The target is the barrier-to-autointegration factor-like protein of Amphibalanus amphitrite.

Target sequence: MSSTTQKHRNFVAEPMGDKPVTALAGIAEVNGKKLVANGFDKAYIVLGQFLVLKKDKELFVEWLQDLIGCNVKQATDCWQCLDDWCAEFL

Starting antibody Fv, numbered sequentially along each chain: VH: EVQLVESGGGLVQPGGSLRLSCAASGFTLSDWDMTWVRQAPGKGLEWVSVISDDGSTHYADSVKGRFTISRHNSKNTLFLQMNSLRAEDTAVYYCARTADDYYIDVWGQGTTVTVSS VL: DIQMTQSPSSLSASVGDRVTITCRASQSIRDYLNWYQQKPGKAPKLLIFAADFLHTGAPSRFSGSGSGTDFTLTISSLQPEDFATYYCQQGYDISSLTFGQGTKLEIK

Predicted starting complex, target first:
């Protein structure tokens, strides 16, 4: 079992390619299944929504919580993971 | 093997202080949300405090201002500094690790704190 | 804080019985409801997380259900090793990871 911190390090270390949503920090087995059920089966699809929301933290966190019912820490960790990835690769 | 081992419990007078330690092995403690949970004799489990992997801390109202959670990364050790102790703080104190899906997946064996005249 | 109320506080049952324990949250915790088993003198053990996910190593006779505010732990056929105290706990409000008061399950 990987920690949120370890997943963050691993995710931002390289281009995301077609990694599953469970590779994102803050998104573990339970919430990963909920994302897939909503049509978000790849990390790059979640990045798409992040970009549509212009990387806005409050909007992304609210959107993810509304979509899958995750807690605020999990949504925030996911946002930070994508923000840091974008800082390295976009 | 993932393990948590508490120490530092004992008998202390009201108004006194005590520092609990929790040695972690098999994982990097600072990568995880870490929690203290206590259980008074014959009573249920009571959440006490959490330190998140990002360093933020939260406390139960019953201990806020008296207890401080902290960690020492190079020693892979979690601490609970307990000041201004009261009789109602008498309990077994458990160190615990919180998984990403926000359940407790690893518990220590507990260390006993007794606050008595 | 989110208050967690378990019912019943104690329960007597026989080996082979189907046992149901309930937990109610004071506000919605979505599916962030965990169940723990504790035997005297031992640390608690995780049984169920996210309302209905069976933890690795927990016996398949344990199951969980519910969402929002009302949750249930079920033991389909009670075994001698199941006599223990059971706690629910919410993981939704991370600033206060509150527990229910416990349900003591005793041999009849």
């Amino acid at each position: 079992m990987s920690s949120t911190t370890q997943k963050h390090r691993n995710f931002v270390a390289e281009p995301m390619g077609d990694k599953p949503v469970t590779a994102l920090a803050g998104i573990a087995e339970v919430n990963g299944k909920k994302l897939v059920a909503n049509g978000f089966d790849k990390a790059y699809i979640v990045l798409g929504q992040f970009l549509v929301l212009k990387k806005d933290k409050e909007l992304f966190v609210e959107w993810l919580q509304d979509l899958i019912g995750c807690n605020v820490k999990q949504a925030t960790d996911c946002w930070q993971c994508l923000d840091d990835w974008c800082a390295e690769f976009l | 093997e993932v393990q948590l081992v508490e120490s530092g419990g004992g008998l202390v007078q009201p108004g006194g202080s005590l520092r609990l330690s929790c040695a972690a092995s098999g994982f990097t403690l600072s990568d995880w949300d870490m929690t203290w949970v206590r259980q008074a004799p014959g009573k249920g489990l009571e959440w006490v405090s959490v330190i998140s992997d990002d360093g933020s801390t939260h406390y139960a109202d019953s201990v806020k201002g008296r207890f401080t959670i902290s960690r020492h990364n190079s020693k892979n050790t979690l601490f609970l500094q307990m000041n201004s102790l009261r009789a109602e703080d008498t309990a077994v104190y458990y160190c615990a690790r919180t998984a990403d899906d926000y359940y407790i997946d690893v518990w220590g064996q507990g260390t006993t704190v007794t606050v008595s005249s | 804080d989110i208050q967690m109320t378990q019912s019943p506080s104690s329960l007597s049952a026989s080996v082979g019985d189907r046992v149901t324990i309930t937990c109610r949250a004071s506000q919605s915790i979505r599916d962030y409801l965990n169940w723990y088993q504790q035997k005297p003198g031992k640390a608690p053990k995780l049984l169920i997380f996210a309302a209905d996910f069976l933890h690795t190593g927990a016996p398949s006779r344990f199951s969980g259900s519910g969402s929002g505010t009302d949750f249930t732990l079920t033991i389909s056929s009670l075994q001698p090793e199941d006599f223990a105290t059971y706690y629910c706990q919410q993981g939704y409000d991370i600033s206060s990871l509150t527990f229910g008061q416990g349900t003591k399950l005793e041999i009849k």

All structures and outcomes here come from computational predictions, and none has been measured.

Round 1 makes the change light Ile94Thr, where isoleucine rests against target Lys73. The variant is predicted to associate more readily than the starting design and becomes the template, the design that further changes build on. Threonine keeps the contact, and heavy Asp100 now meets target Ser3. A smaller, polar neighbor may suit the charged lysine better.

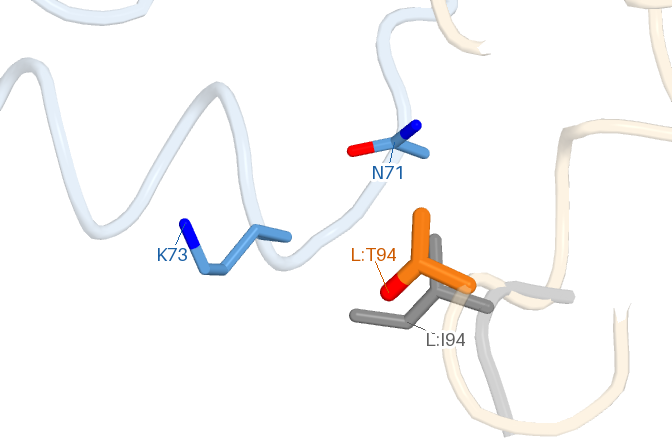
Light Ile94Thr beside target Asn71 and Lys73, with the old side chain gray, the new one orange and target residues blue. The close-ups each come from a single predicted structure, whose polar contacts are dashed; the discussion ignores those that don't recur across predictions.

Round 2 tries light Tyr32Gln. The tyrosine hydrogen-bonds to target Asn31, Gln74 and the Asn71 backbone, while lying against Cys70, Asn71 and Gln74. With the template as the baseline, predicted affinity falls sharply. Glutamine keeps only the bond to target Gln74, apparently unable to replace the ring's broad surface.

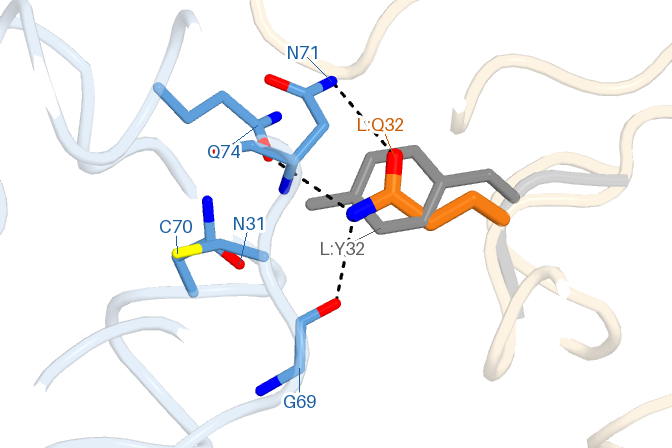
Light Tyr32Gln with target Asn31, Cys70, Asn71 and Gln74.

Round 3 pairs heavy Asp31Glu with light Tyr92Phe. The aspartate touches target Thr5 and forms a salt bridge with Arg9, while the tyrosine leans on target Asn71. Predicted affinity shows little departure from the template, which stays. These contacts survive and glutamate adds a hydrogen bond to target Ser3, suggesting that preserving the charge and the ring is enough.

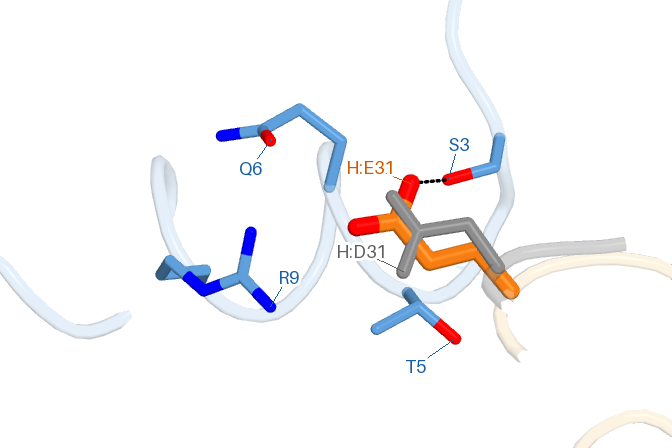
Heavy Asp31Glu with target Ser3, Thr5 and Arg9.

Round 4 combines heavy Arg97Leu and Tyr102Asn. The arginine grazes target Met1, and the tyrosine lies across target Asn71, Lys73 and Gln74. The binder's modelled hold is much weaker. Leucine remains peripheral, asparagine hydrogen-bonds to target Asn71 and Gln74, and light Thr94 leaves target Lys73. Lost ring packing is a plausible cause, though either change could contribute.

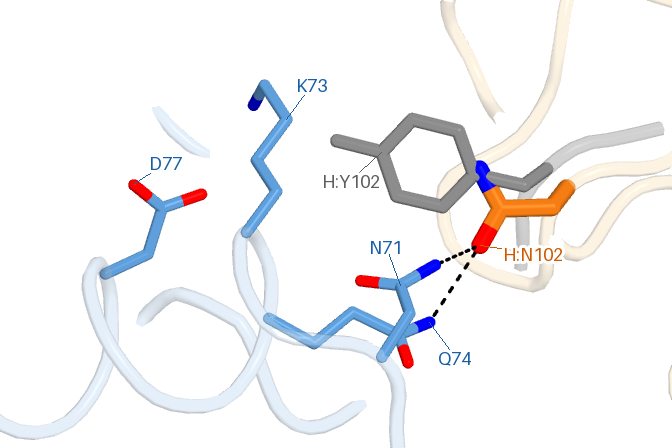
Heavy Tyr102Asn with target Asn71, Lys73 and Gln74.

Round 5 tests heavy Tyr103Ile and light Phe49Tyr, whose original residues brush target Met1 and rest on target Val30, respectively. Introducing both keeps predicted affinity about level, and neither is retained. Isoleucine settles against Met1 and the new tyrosine hydrogen-bonds to target Glu29. Heavy Asp100 trades its bonds to target Thr4 for bonds to Ser2, so gains and losses may cancel.

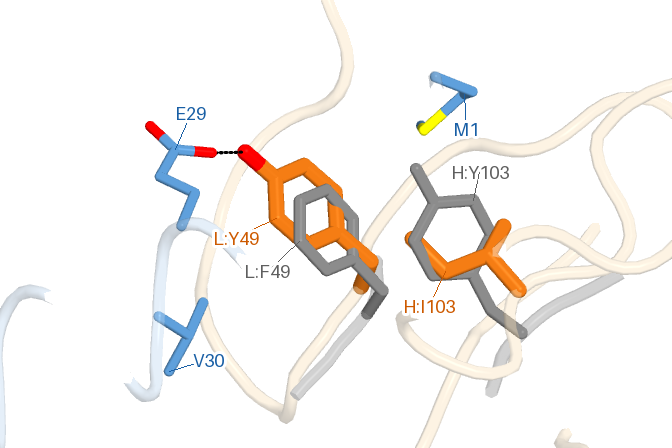
Light Phe49Tyr and heavy Tyr103Ile with target Met1, Glu29 and Val30.

Round 6 makes heavy Tyr102Ser alone, replacing the ring that spans target Asn71, Lys73 and Gln74. This variant is expected to associate less readily than the template. Serine hydrogen-bonds to Asn71, and heavy Asp33 gains a salt bridge to target Lys73. As with asparagine, new polar contacts seem not to repay the lost packing.

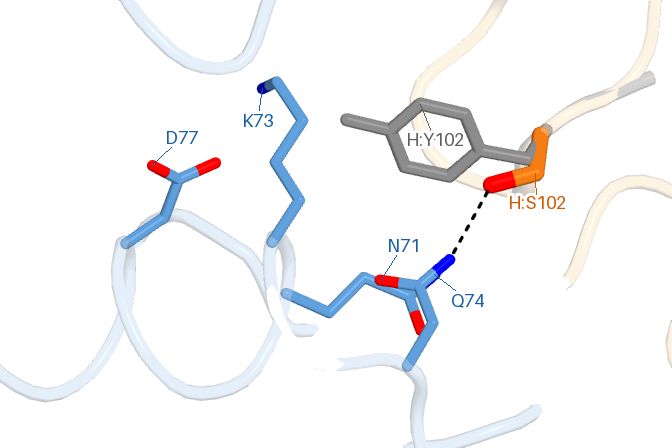
Heavy Tyr102Ser with target Asn71, Lys73 and Gln74.

Round 7 brings heavy Asp101Ile and light Phe53Ile to positions that both touch target Val30. Against the template, computed affinity drops steeply. Heavy Ile101 keeps its contact, light Ile53 hardly reaches the valine, and heavy Asp100 loses its hydrogen bonds to target Thr4. Either the missing ring or a disturbed heavy loop could be responsible.

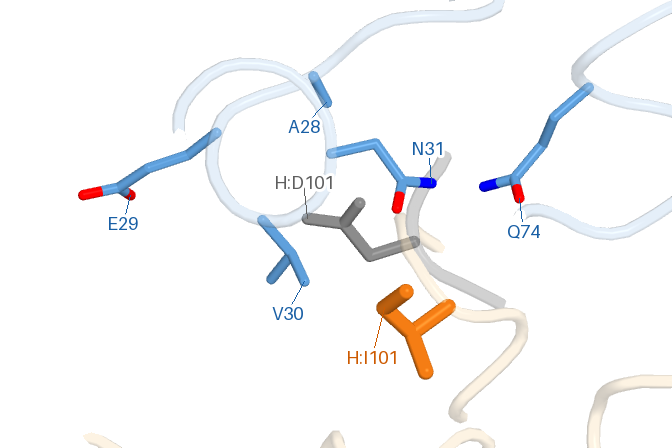
Heavy Asp101Ile with target Ala28, Val30 and Gln74.

Round 8 tries light Phe53Tyr, again at the ring beside target Val30. Predicted affinity is essentially the same, so the template stands. Tyrosine covers the valine as phenylalanine does, and its hydroxyl appears to add little.

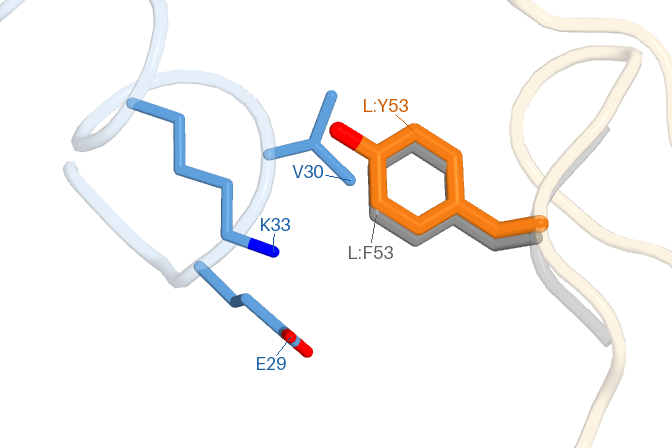
Light Phe53Tyr with target Glu29, Val30 and Lys33.

Round 9 gives that same neighbor of target Val30 a charge, with light Phe53Asp. The binder's predicted hold is far weaker. Aspartate only skims the valine, and farther away heavy Asp31 loses its salt bridge to target Arg9. A short, charged side chain is probably a poor cover for this hydrophobic spot.

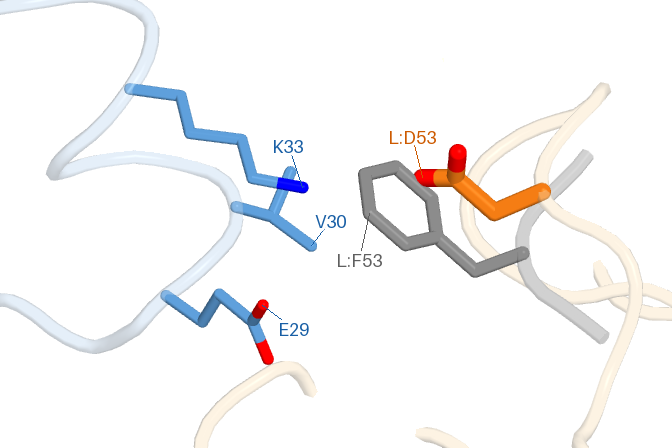
Light Phe53Asp with target Glu29, Val30 and Lys33.

Round 10 joins heavy Trp32Met with heavy Asp101Lys. The tryptophan lies along target Met1, Ser2 and Ser3, and the aspartate meets target Val30. Introducing the pair greatly lowers predicted affinity. The complex cannot be modelled reliably, so there are no contacts to explain the loss.

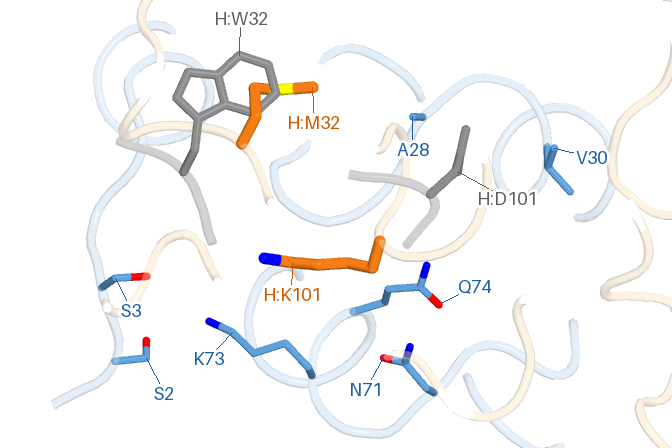
Heavy Asp101Lys and Trp32Met with target Ser2, Ser3 and Val30.

Round 11 makes light Tyr92His, at the ring resting on target Asn71. The variant is predicted to associate far less readily than the template. Histidine scarcely reaches Asn71, and light Thr94 loses contact with target Lys73. Since phenylalanine is tolerated in round 3, a larger, less polar ring seems to matter more than the hydroxyl.

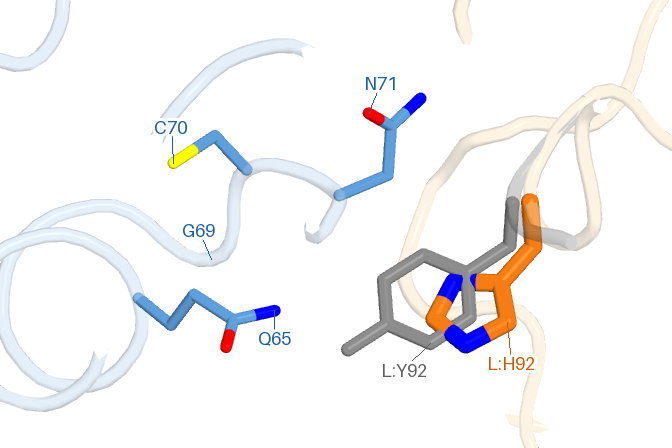
Light Tyr92His with target Gly69, Cys70 and Asn71.

Round 12 tests heavy Asp53Leu, where aspartate hydrogen-bonds to target Thr5 and forms a salt bridge with Lys73. Relative to the template, computed affinity is much lower. Leucine makes only glancing contact with either, and its inability to supply a charge or a hydrogen bond likely explains the drop.

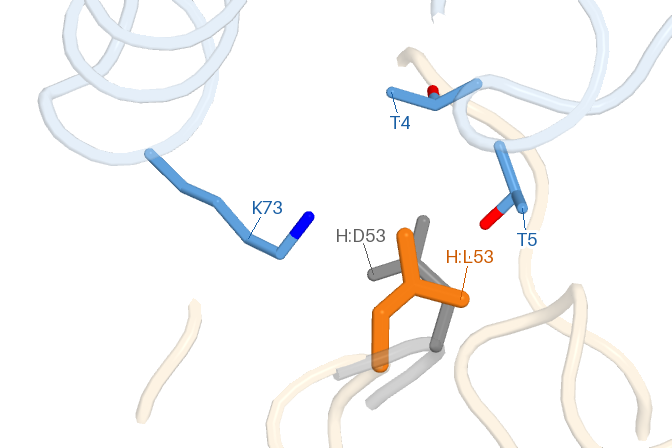
Heavy Asp53Leu with target Thr4, Thr5 and Lys73.

Round 13 combines light Arg30Asn and Phe53Tyr, where the arginine touches target Gly69 and the phenylalanine target Val30. Predicted affinity improves, and both changes enter the template. Asparagine hydrogen-bonds to the Gly69 backbone, while tyrosine stays on Val30. Because Phe53Tyr alone is neutral, the asparagine's bond is the likelier source, though the changes may cooperate.

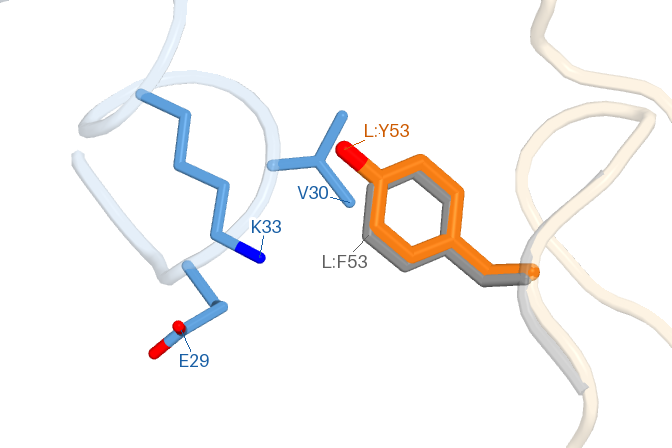
Light Phe53Tyr with target Glu29, Val30 and Lys33.

Round 14 tries light Tyr32Thr, at the tyrosine bonded to target Asn31, Asn71 and Gln74. The modelled hold is far weaker than the new template's. Threonine finds no lasting contact with the target, probably because it is too short to span the gap.

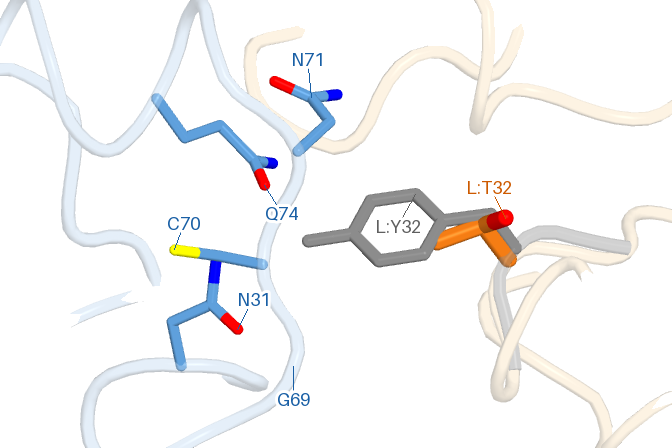
Light Tyr32Thr with target Asn31, Cys70, Asn71 and Gln74.

Round 15 pairs heavy Asp105Ala with light Asp31Gln. The heavy aspartate just brushes target Met1, while the light one forms a salt bridge with target Lys34. Introducing both cuts predicted affinity sharply. Alanine has no stable contact, and glutamine offers Lys34 a neutral hydrogen bond. The lost charge pairing may matter, as may an effect of alanine on loop shape.

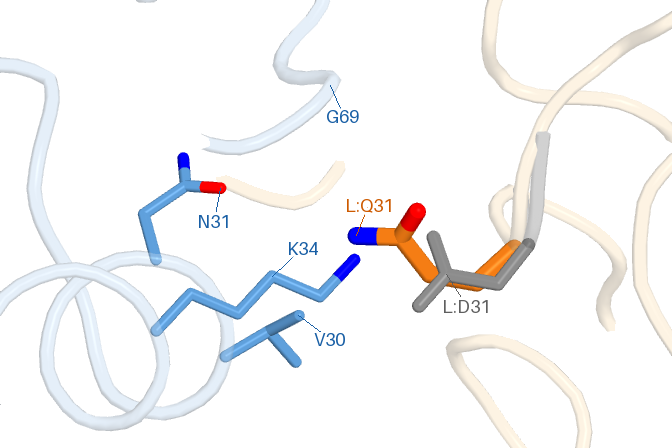
Light Asp31Gln with target Val30, Asn31 and Lys34.

Round 16 makes light Asp31Thr and Tyr32Glu, changing the partner of target Lys34 and the ring against target Cys70, Asn71 and Gln74. The variant is expected to associate much less readily than the template. Threonine hydrogen-bonds to Lys34, and glutamate only grazes the ring's former site. Earlier rounds suggest that losing the tyrosine could suffice, though the salt bridge goes too.

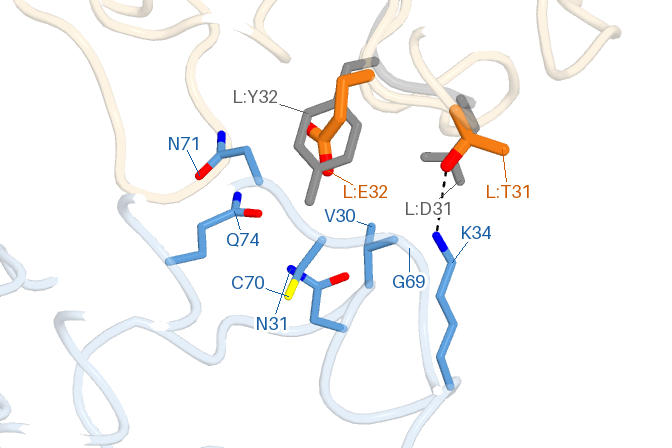
Light Tyr32Glu and Asp31Thr with target Lys34, Asn71 and Gln74.

Round 17 tests heavy Trp32Glu, at the ring lining target Met1, Ser2 and Ser3. With the template as the baseline, predicted affinity falls steeply. Glutamate makes no persistent contact, and heavy Asp31 and Asp53 lose their hydrogen bonds to target Thr5. The broad tryptophan probably helps position the target's N-terminus for those bonds.

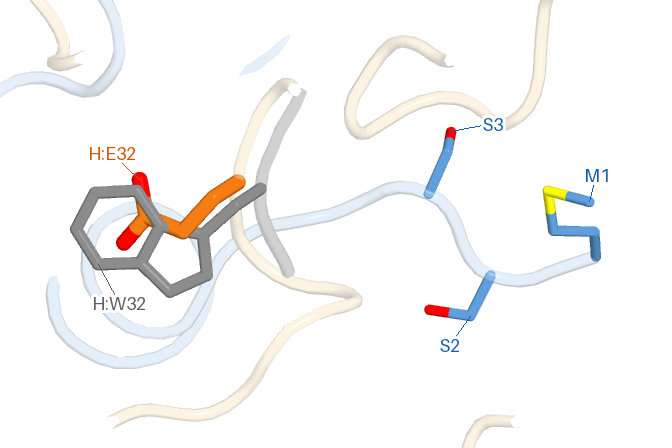
Heavy Trp32Glu with target Met1, Ser2 and Ser3.

The best design is the round 13 template, carrying light Arg30Asn, Phe53Tyr and Ile94Thr. Its interface is modelled with confidence, and its predicted binding is far better than that of the starting design.

Final sequence: VH: EVQLVESGGGLVQPGGSLRLSCAASGFTLSDWDMTWVRQAPGKGLEWVSVISDDGSTHYADSVKGRFTISRHNSKNTLFLQMNSLRAEDTAVYYCARTADDYYIDVWGQGTTVTVSS VL: DIQMTQSPSSLSASVGDRVTITCRASQSINDYLNWYQQKPGKAPKLLIFAADYLHTGAPSRFSGSGSGTDFTLTISSLQPEDFATYYCQQGYDTSSLTFGQGTKLEIK

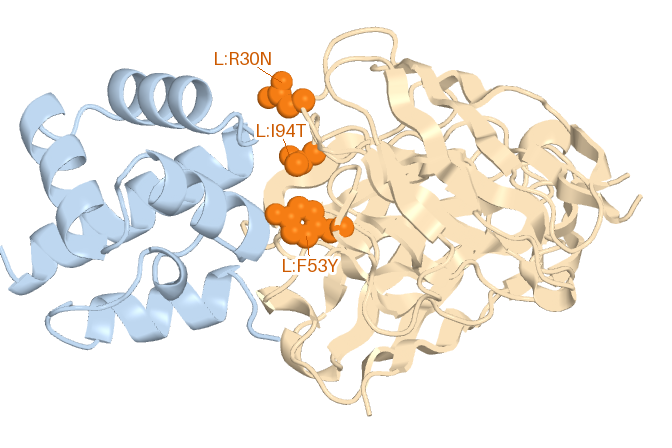
The whole final complex, with the target pale blue, the binder pale orange and side chains that differ from the start as orange spheres.

Against this target, the predictions favor large aromatic side chains: light Tyr32 and heavy Tyr102 around target Asn71 and Gln74, and heavy Trp32 along the target's N-terminus. Either phenylalanine or tyrosine serves at light 53, over target Val30, and at light 92, against target Asn71.

They also favor acids facing the target's basic residues, with heavy Asp53 at Lys73, aspartate or glutamate at heavy 31 near Arg9, and probably light Asp31 at Lys34. The predicted gains come with smaller polar residues, light Thr94 beside target Lys73 and, most likely, light Asn30 at the backbone of target Gly69. The changes to avoid are those that trade a well-seated ring for a smaller side chain or strip the charge from a salt bridge, even when a new hydrogen bond appears in its place.